# Fitting a minibinder to an Alkaliphilus phosphoesterase

How can a small protein cover exposed greasy side chains when polar and charged groups lie among them? Burying hydrocarbon is favorable, but any polar group stripped of water needs a new partner. That is the problem here for a 63-residue minibinder and its target, an Alkaliphilus phosphoesterase, or possibly one domain of it.

Target: MKIGVIGDSHQVYQNIKAAMENLKDVELIIHTGDHYEDLVFIRRTYNIEAIGVKGNCDYTGEDEIITTINGRNFFICHGDHYNVKFNLFDLYNKAKELRADVAIFGHTHIPFNRIEGNILFINPGSISYPRGSSSKCCCILELGRDINVKHMTI

Starting binder: QRTYTFIELFKLFTRYRWEEAERNGKYDGLQIMTLSDFEAMLANPTPEAAASWARFLAELRRQ

Modelled complex:
């Protein structure tokens, strides 16, 4: 099962379209917020299953999603409520409390892909305004026996 | 009290690092730190990490 992950797109529709060119054959889009309306644009324009959370710039949408995908527990948030710009301590503790296998966040505009305490932490970066010398990027999760993560420049 | 737990130092230091990058407008190489990263840094810091840590401790003493 392939999942596309996009975040911090900030209504730059040209960049959303560019990202979607890299997300061929994904079965689900996860959007990490900023802006929630970009999720609506993706769902409508590409007729694809898409879920997402509101970010710190959003007024509508769910704060967090906790769901099982392909037998794995996913925790999806924007990350602003967990101070992810500074460190992952509060996010880690919440993900552990929820018994998450995968924690997906945004907000920092910096891609992240690391296992910590048997939890896979993923940030897709920003397709619009990258930070930390990163490029405009998104990522694909391939759920099989293992979880393979690939960040892609757009 | 004037003592800091390990977790308090981690949170204060990681905030200090981000805020220093913002003041200087220099985000190059900035990565989000986990607790494991902090432990590894304290055990065997690079020269740049050691300097950042020293600046942080100096700032902390002024408070």
């Amino acid at each position: 099962m392939k999942i596309g992950v996009i975040g911090d797109s900030h209504q730059v529709y040209q960049n959303i379209k560019a990202a979607m060119e890299n997300l061929k054959d994904v079965e689900l889009i996860i959007h990490t917020g900023d802006h929630y309306e970009d999720l609506v644009f993706i769902r409508r324009t590409y007729n694809i299953e898409a879920i997402g959370v509101k970010g710190n710039c959003d007024y509508t949408g769910e704060d967090e999603i906790i769901t099982t995908i392909n037998g794995r527990n996913f925790f999806i948030c924007h990350g602003d409520h967990y101070n992810v710009k500074f460190n992952l301590f509060d996010l880690y503790n919440k993900a552990k409390e929820l018994r998450a296998d995968v924690a997906i966040f945004g907000h920092t505009h910096i891609p992240f892909n690391r296992i910590e305490g048997n939890i896979l932490f993923i940030n897709p970066g920003s397709i619009s305004y990258p930070r930390g010398s990163s490029s405009k990027c998104c990522c694909i999760l391939e759920l099989g026996r293992d979880i393979n993560v690939k960040h892609m420049t757009i | 009290q004037r003592t800091y737990t390990f977790i308090e130092l981690f949170k204060l230091f990681t905030r200090y690092r981000w805020e220093e990058a913002e003041r200087n407008g220099k985000y190059d190489g900035l990565q989000i730190m986990t607790l494991s990263d902090f432990e590894a840094m304290l055990a065997n810091p690079t020269p740049e990490a050691a300097a950042s840590w020293a600046r942080f401790l100096a700032e902390l003493r002024r408070q």

Every structure and binding outcome here is computed, with nothing measured. Each mutant is compared with the parent sequence, the best design so far. Residues are the binder's unless assigned to the target.

## Arginine 15 to leucine, aspartate 28 to phenylalanine, leucine 30 to methionine, glutamine 31 to arginine

Arg15, in the first helix, rests against the target's Phe86, while the other three, in the following loop, only graze the target. What does replacing all four do? It is predicted to be very harmful. No reliable bound structure emerges, so contacts cannot identify the cause.

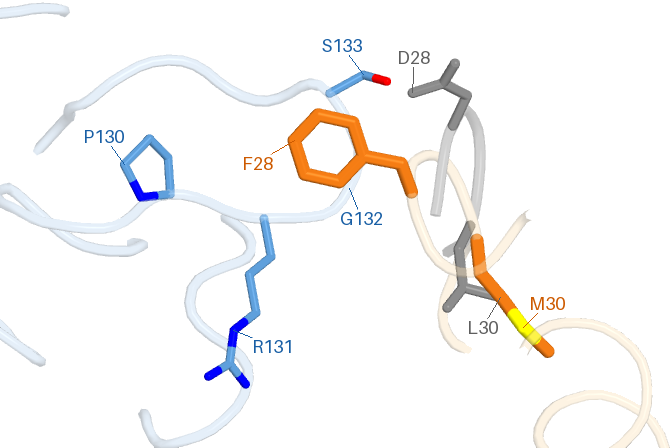
Aspartate 28 to phenylalanine and leucine 30 to methionine near target Arg131, Gly132 and Ser133, with old side chains gray, new ones orange and target residues blue. Each close-up shows one of several predicted models, with close polar atoms joined by dashes; a bond that most other predictions lack is treated as absent in the text.

## Glycine 29 to alanine, glutamine 31 to lysine, threonine 34 to serine

In the loop, Gly29 and Gln31 brush the target, and Thr34 lies against its Glu116. Do such modest edits matter? The mutant is less likely to bind, by the model, and its placement is too uncertain to say why.

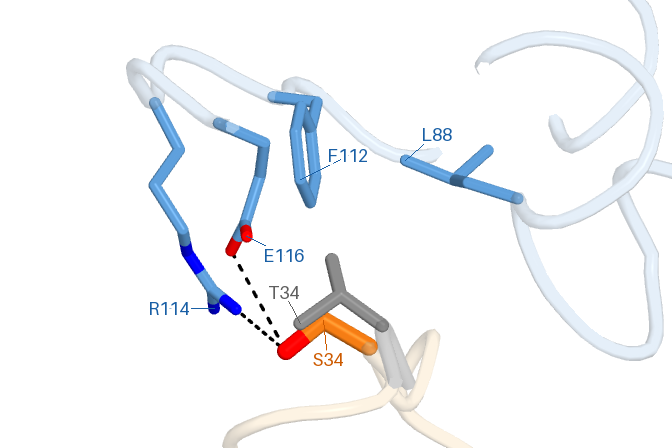
Threonine 34 to serine, with target Leu88, Phe112, Arg114 and Glu116.

## Lysine 11 to tryptophan, threonine 14 to leucine, leucine 30 to serine

Lys11 touches the target's Phe89 and pairs with its Asp90, Thr14 hydrogen-bonds to its Asn87, and Leu30 is peripheral. How does a greasier helix fare? These edits are predicted to be severely harmful, leaving no dependable complex. Added bulk or lost polar partners could be responsible.

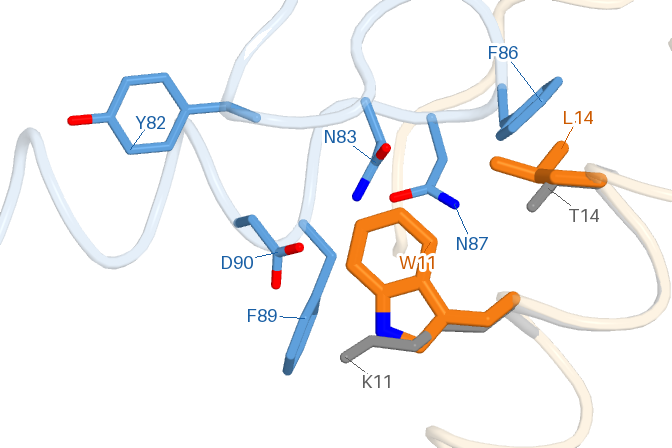
Lysine 11 to tryptophan and threonine 14 to leucine, overlaid on the parent's pose near target Asn87, Phe89 and Asp90.

## Isoleucine 32 to valine

From the loop, Ile32 contacts the target's Lys85, Asn87, Leu88 and Thr108. What is one carbon worth? Removing it is predicted to be harmless, and the parent stays. Valine trades the target's Lys85 for Phe112 and Thr34 gains its Leu88, perhaps balancing the loss.

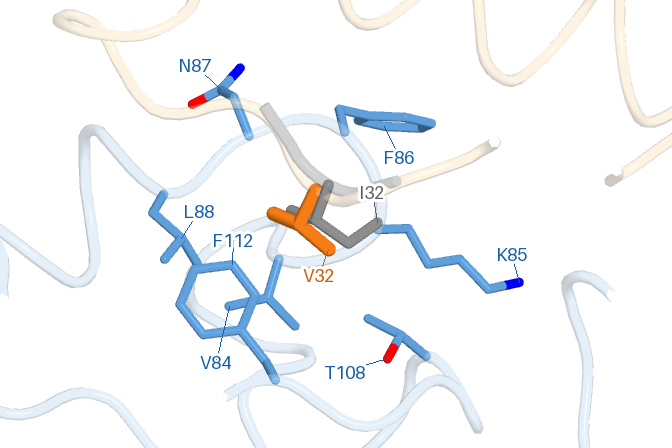
Isoleucine 32 to valine, with target Lys85, Leu88, Thr108 and Phe112.

## Lysine 11 to arginine, threonine 14 to serine, glycine 29 to serine

Lys11's charge pairs with the target's Asp90, Thr14's hydroxyl meets its Asn87, and Gly29 skims its Gly132. Is keeping the charge and hydroxyl enough? By the model, binding becomes less likely. Without a trustworthy pose, no single edit can be blamed.

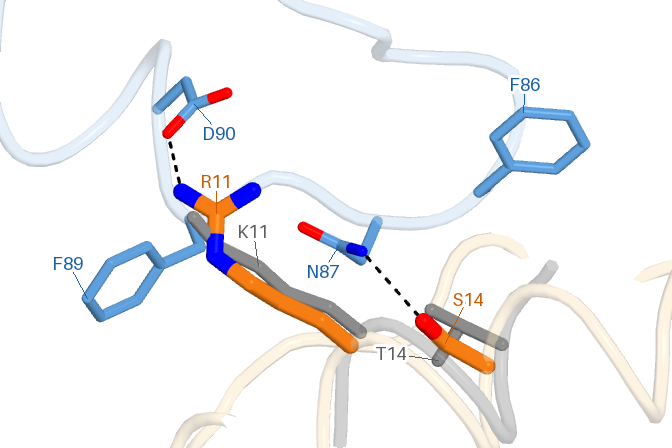
Lysine 11 to arginine and threonine 14 to serine, with target Asn87, Phe89 and Asp90.

## Threonine 3 to arginine, tryptophan 18 to tyrosine, alanine 43 to glutamate, alanine 58 to glutamate

Only Trp18, in the first helix, has steady contacts, with the target's Lys85, Phe86 and Ile110. Will a smaller ring serve? The set is predicted to be harmless but no better, so it is dropped. Tyr18 keeps the first two partners, while Tyr27 picks up Ile110, possibly compensating.

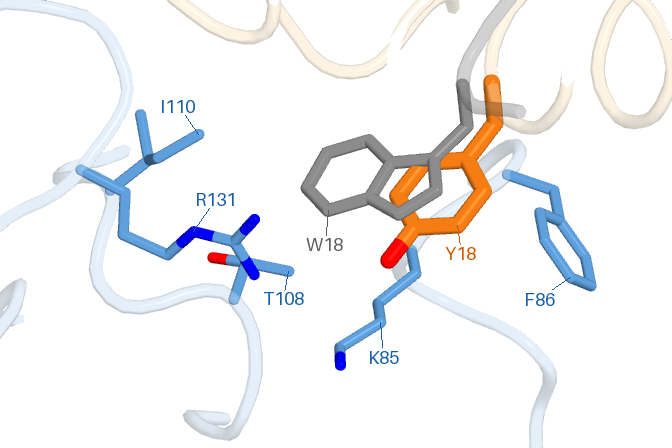
Tryptophan 18 to tyrosine, with target Lys85, Phe86 and Ile110.

## Aspartate 37 to glutamate

Asp37, in the second helix, forms a salt bridge with the target's Arg114. Can the acid be one carbon longer? Lengthening it is predicted to be harmful, and no firm pose remains. Since the charge is unchanged, reach or flexibility probably matters.

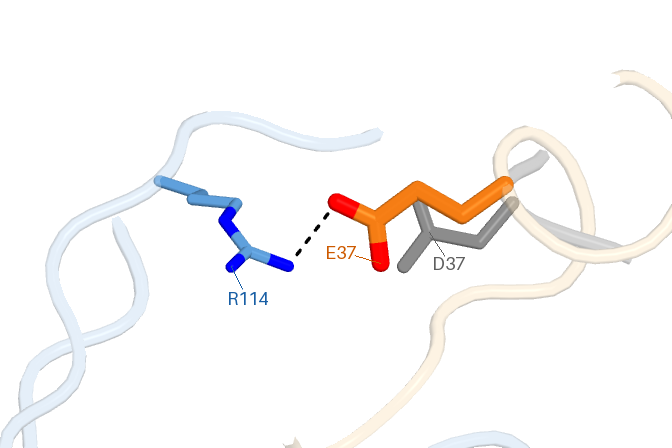
Aspartate 37 to glutamate, with target Arg114.

## Isoleucine 7 to lysine, glutamate 22 to arginine, isoleucine 32 to valine, leucine 35 to lysine

Ile7 meets the target's Phe89 and Ile32 its Leu88, while Glu22 and Leu35 make glancing contact. What does added positive charge bring? A mutant less likely to bind, by the model. Lys7 still touches that phenylalanine, but Trp18 loses the target's Ile110. Val32 alone was tolerated, so suspicion falls on the new charges.

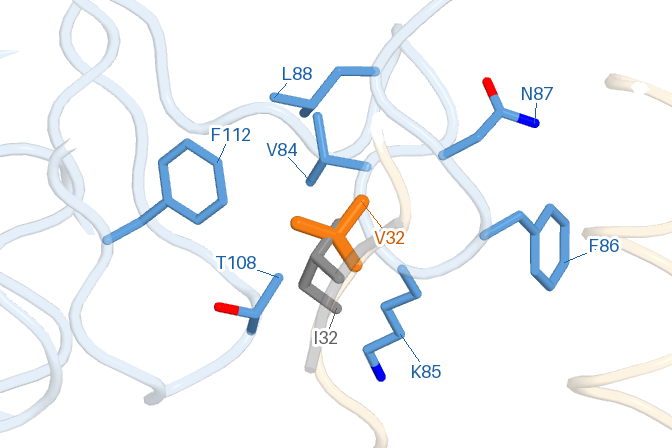
Isoleucine 32 to valine, with target Asn87, Leu88 and Phe112.

## Threonine 14 to glutamine

Thr14 sits against the target's Asn87 and hydrogen-bonds to it. Can another polar side chain substitute? Glutamine is predicted to be very harmful, with no credible pose. It can form hydrogen bonds, but may be too long for this spot.

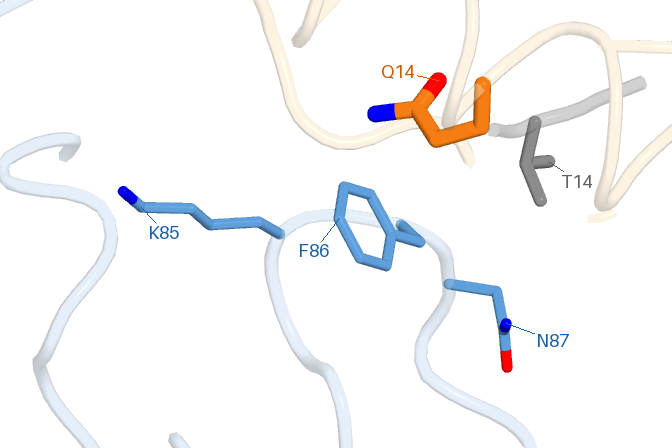
Threonine 14 to glutamine, with target Lys85, Phe86 and Asn87.

## Phenylalanine 10 to tyrosine, threonine 14 to histidine, tyrosine 27 to leucine, serine 36 to asparagine

Phe10 touches the target's Asn87 and Phe89, Thr14 and Ser36 hydrogen-bond to its Asn87 and Glu116 respectively, and Tyr27 grazes its Gly132. Can these partners be exchanged? The model finds binding far less likely and settles on no arrangement. Bulk at position 14 is again one suspect.

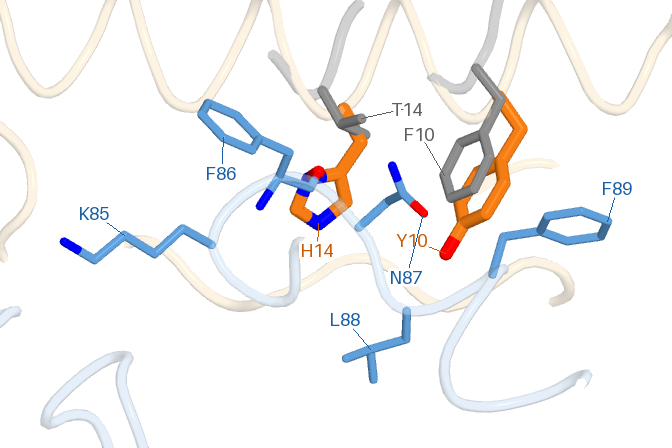
Threonine 14 to histidine and phenylalanine 10 to tyrosine, with target Asn87, Leu88 and Phe89.

## Phenylalanine 10 to tryptophan, glutamine 31 to methionine, threonine 34 to methionine

Phe10 adjoins the target's Phe89, Gln31 brushes its Ile110, and Thr34 meets its Glu116. What does more nonpolar surface offer? It is predicted to be highly harmful. Crowding is plausible, though there is no reliable structure to check.

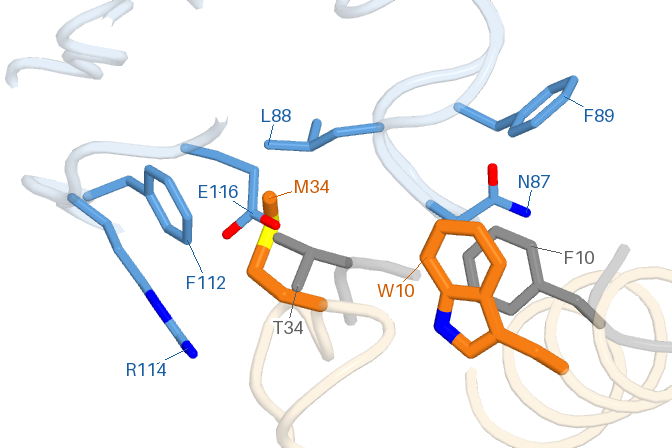
Threonine 34 to methionine and phenylalanine 10 to tryptophan, with target Phe89, Phe112 and Glu116.

## Isoleucine 32 to leucine

Ile32 lies among the target's Lys85, Asn87, Leu88 and Thr108. Does moving its branch matter? The edit is predicted to be helpful, and this mutant becomes the parent sequence. Leu32 keeps the target's Asn87 and Leu88, reaches Phe105 and Phe112, and makes a backbone hydrogen bond to Arg114. Branching farther out probably fits this greasy pocket better.

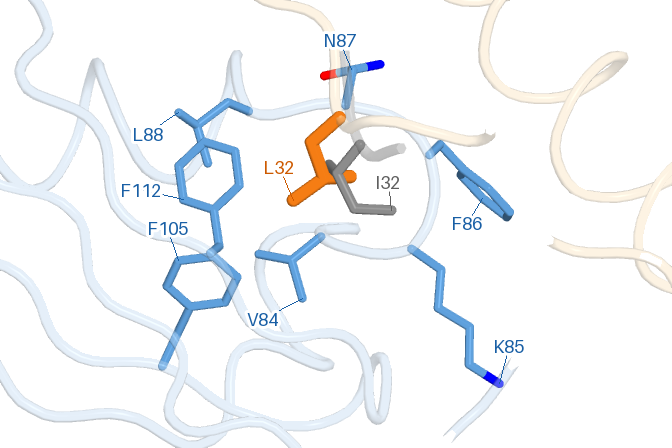
Isoleucine 32 to leucine, with target Leu88, Phe105 and Phe112.

## Tyrosine 27 to histidine, leucine 30 to glycine, aspartate 37 to isoleucine

Tyr27 now leans on the target's Arg131, Leu30 has no steady partner, and Asp37 pairs with the target's Arg114. How does this trio fare? It is predicted to be harmful. Ile37 touches Arg114 but cannot form a salt bridge, a likely cost, although His27's fainter contact or glycine's flexibility may contribute.

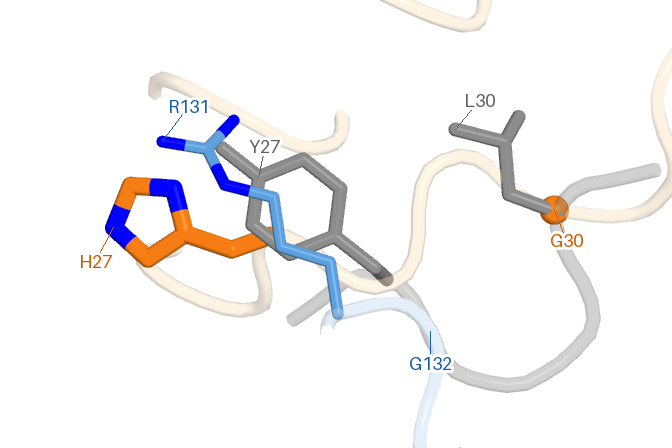
Tyrosine 27 to histidine and leucine 30 to glycine, with target Arg131 and Gly132.

## Leucine 32 to methionine

Leu32 nestles against the target's Leu88, Phe105 and Phe112. Will an unbranched chain do? With methionine, the model considers binding less likely. Met32 loses the target's Phe105 and the bond to its Arg114, suggesting that shape matters as well as greasiness.

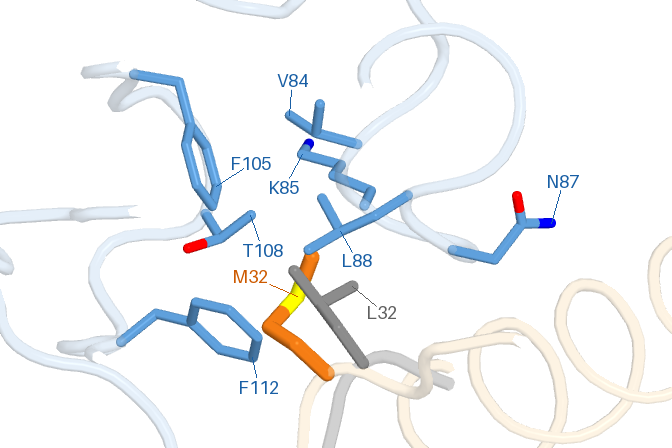
Leucine 32 to methionine, with target Leu88, Phe105 and Phe112.

## Tryptophan 18 to phenylalanine, leucine 30 to isoleucine, leucine 32 to arginine

Trp18 spans the target's Lys85, Phe86, Ile110 and Arg131, Leu30 is free, and Leu32 occupies the pocket. What follows? The mutant is much less likely to bind, by the model. Phe18 keeps only the first two partners. Arg32 bonds to the backbone of the target's Lys85 and abandons both pocket phenylalanines, probably because a charge is costly to bury.

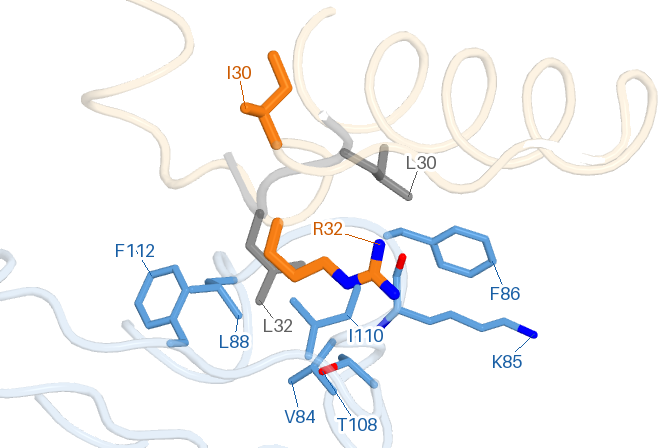
Leucine 32 to arginine and leucine 30 to isoleucine, with target Lys85, Leu88 and Phe112.

## Isoleucine 7 to threonine, lysine 11 to isoleucine, threonine 14 to serine, tyrosine 27 to aspartate

Ile7 and Lys11 flank the target's Phe89, with Lys11 also bridging to Asp90. Thr14 bonds to the target's Asn87, and Tyr27 touches its Arg131. Can the salt bridge be spared? Together the edits are predicted to be helpful, and all four carry forward. Thr7 and Ile11 still touch Phe89, Ser14 keeps the hydrogen bond, and Asp27 has no steady contact. Asp28 and Gln31 gain bonds to the target's backbone at Gly132 and Pro111, respectively. These may contribute, but no edit earns individual credit.

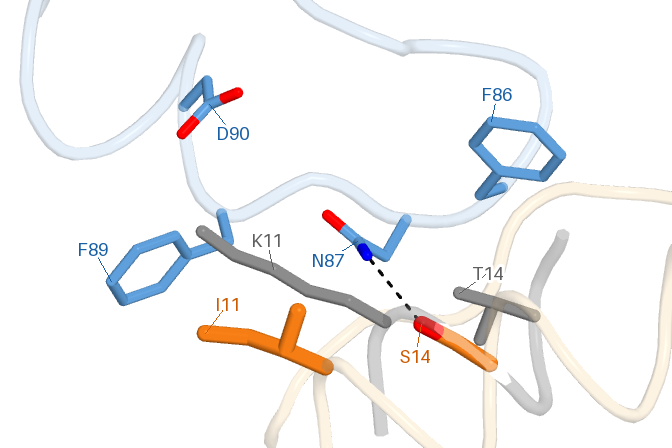
Threonine 14 to serine and lysine 11 to isoleucine, with target Asn87, Phe89 and Asp90.

## Tryptophan 18 to tyrosine, aspartate 27 to glutamate, tryptophan 53 to tyrosine

Trp18 now touches only the target's Lys85 and Phe86, while Asp27 and the third helix's Trp53 lack steady partners. What changes? The mutant is more likely to bind, by the model, and is kept. Tyr18 has the same partners and the others gain none, so contacts leave the improvement unexplained.

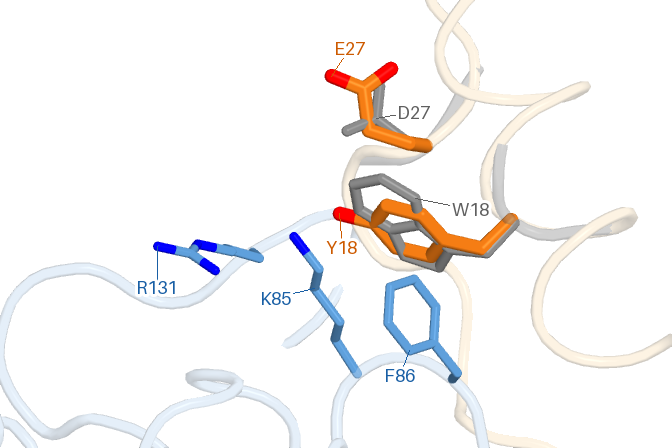
Tryptophan 18 to tyrosine and aspartate 27 to glutamate, with target Lys85, Phe86 and Arg131.

## What this target asks of a binder

That last mutant is the best overall, with a confidently modelled interface and far better predicted binding than the start.

Final binder: QRTYTFTELFILFSRYRYEEAERNGKEDGLQLMTLSDFEAMLANPTPEAAASYARFLAELRRQ

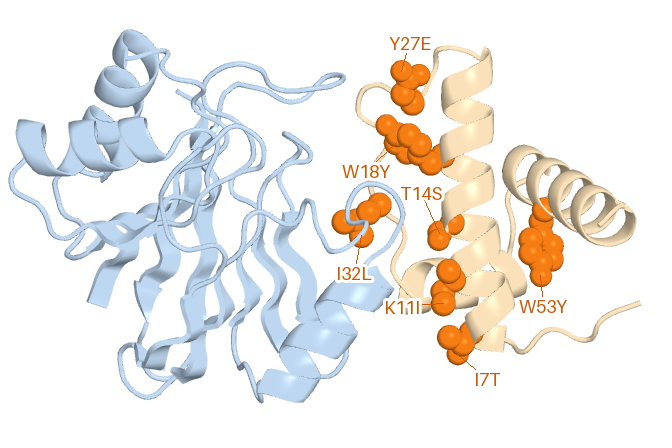
The final complex, with the target pale blue, the binder pale orange and side chains that differ from the start as orange spheres.

The predictions favor leucine at position 32, among the target's Leu88, Phe105 and Phe112, with Met33 next door bonding backbone to backbone. In the first helix, they favor a small hydroxyl at 14 for the target's Asn87. Thr7, Phe10 and Ile11 cover the target's Phe89, and Arg15 and an aromatic ring at 18 cover its Phe86, though none of these is tested alone. In the second helix, Ser36 bonds to the target's Glu116, and the short acid Asp37 suits its Arg114.

The predictions count against longer side chains at 14, glutamate at 37 and methionine at 32. Arginine at 32, bigger rings at 10 and loss of the charge at 37 also look unfavorable, although that evidence comes only from combined edits.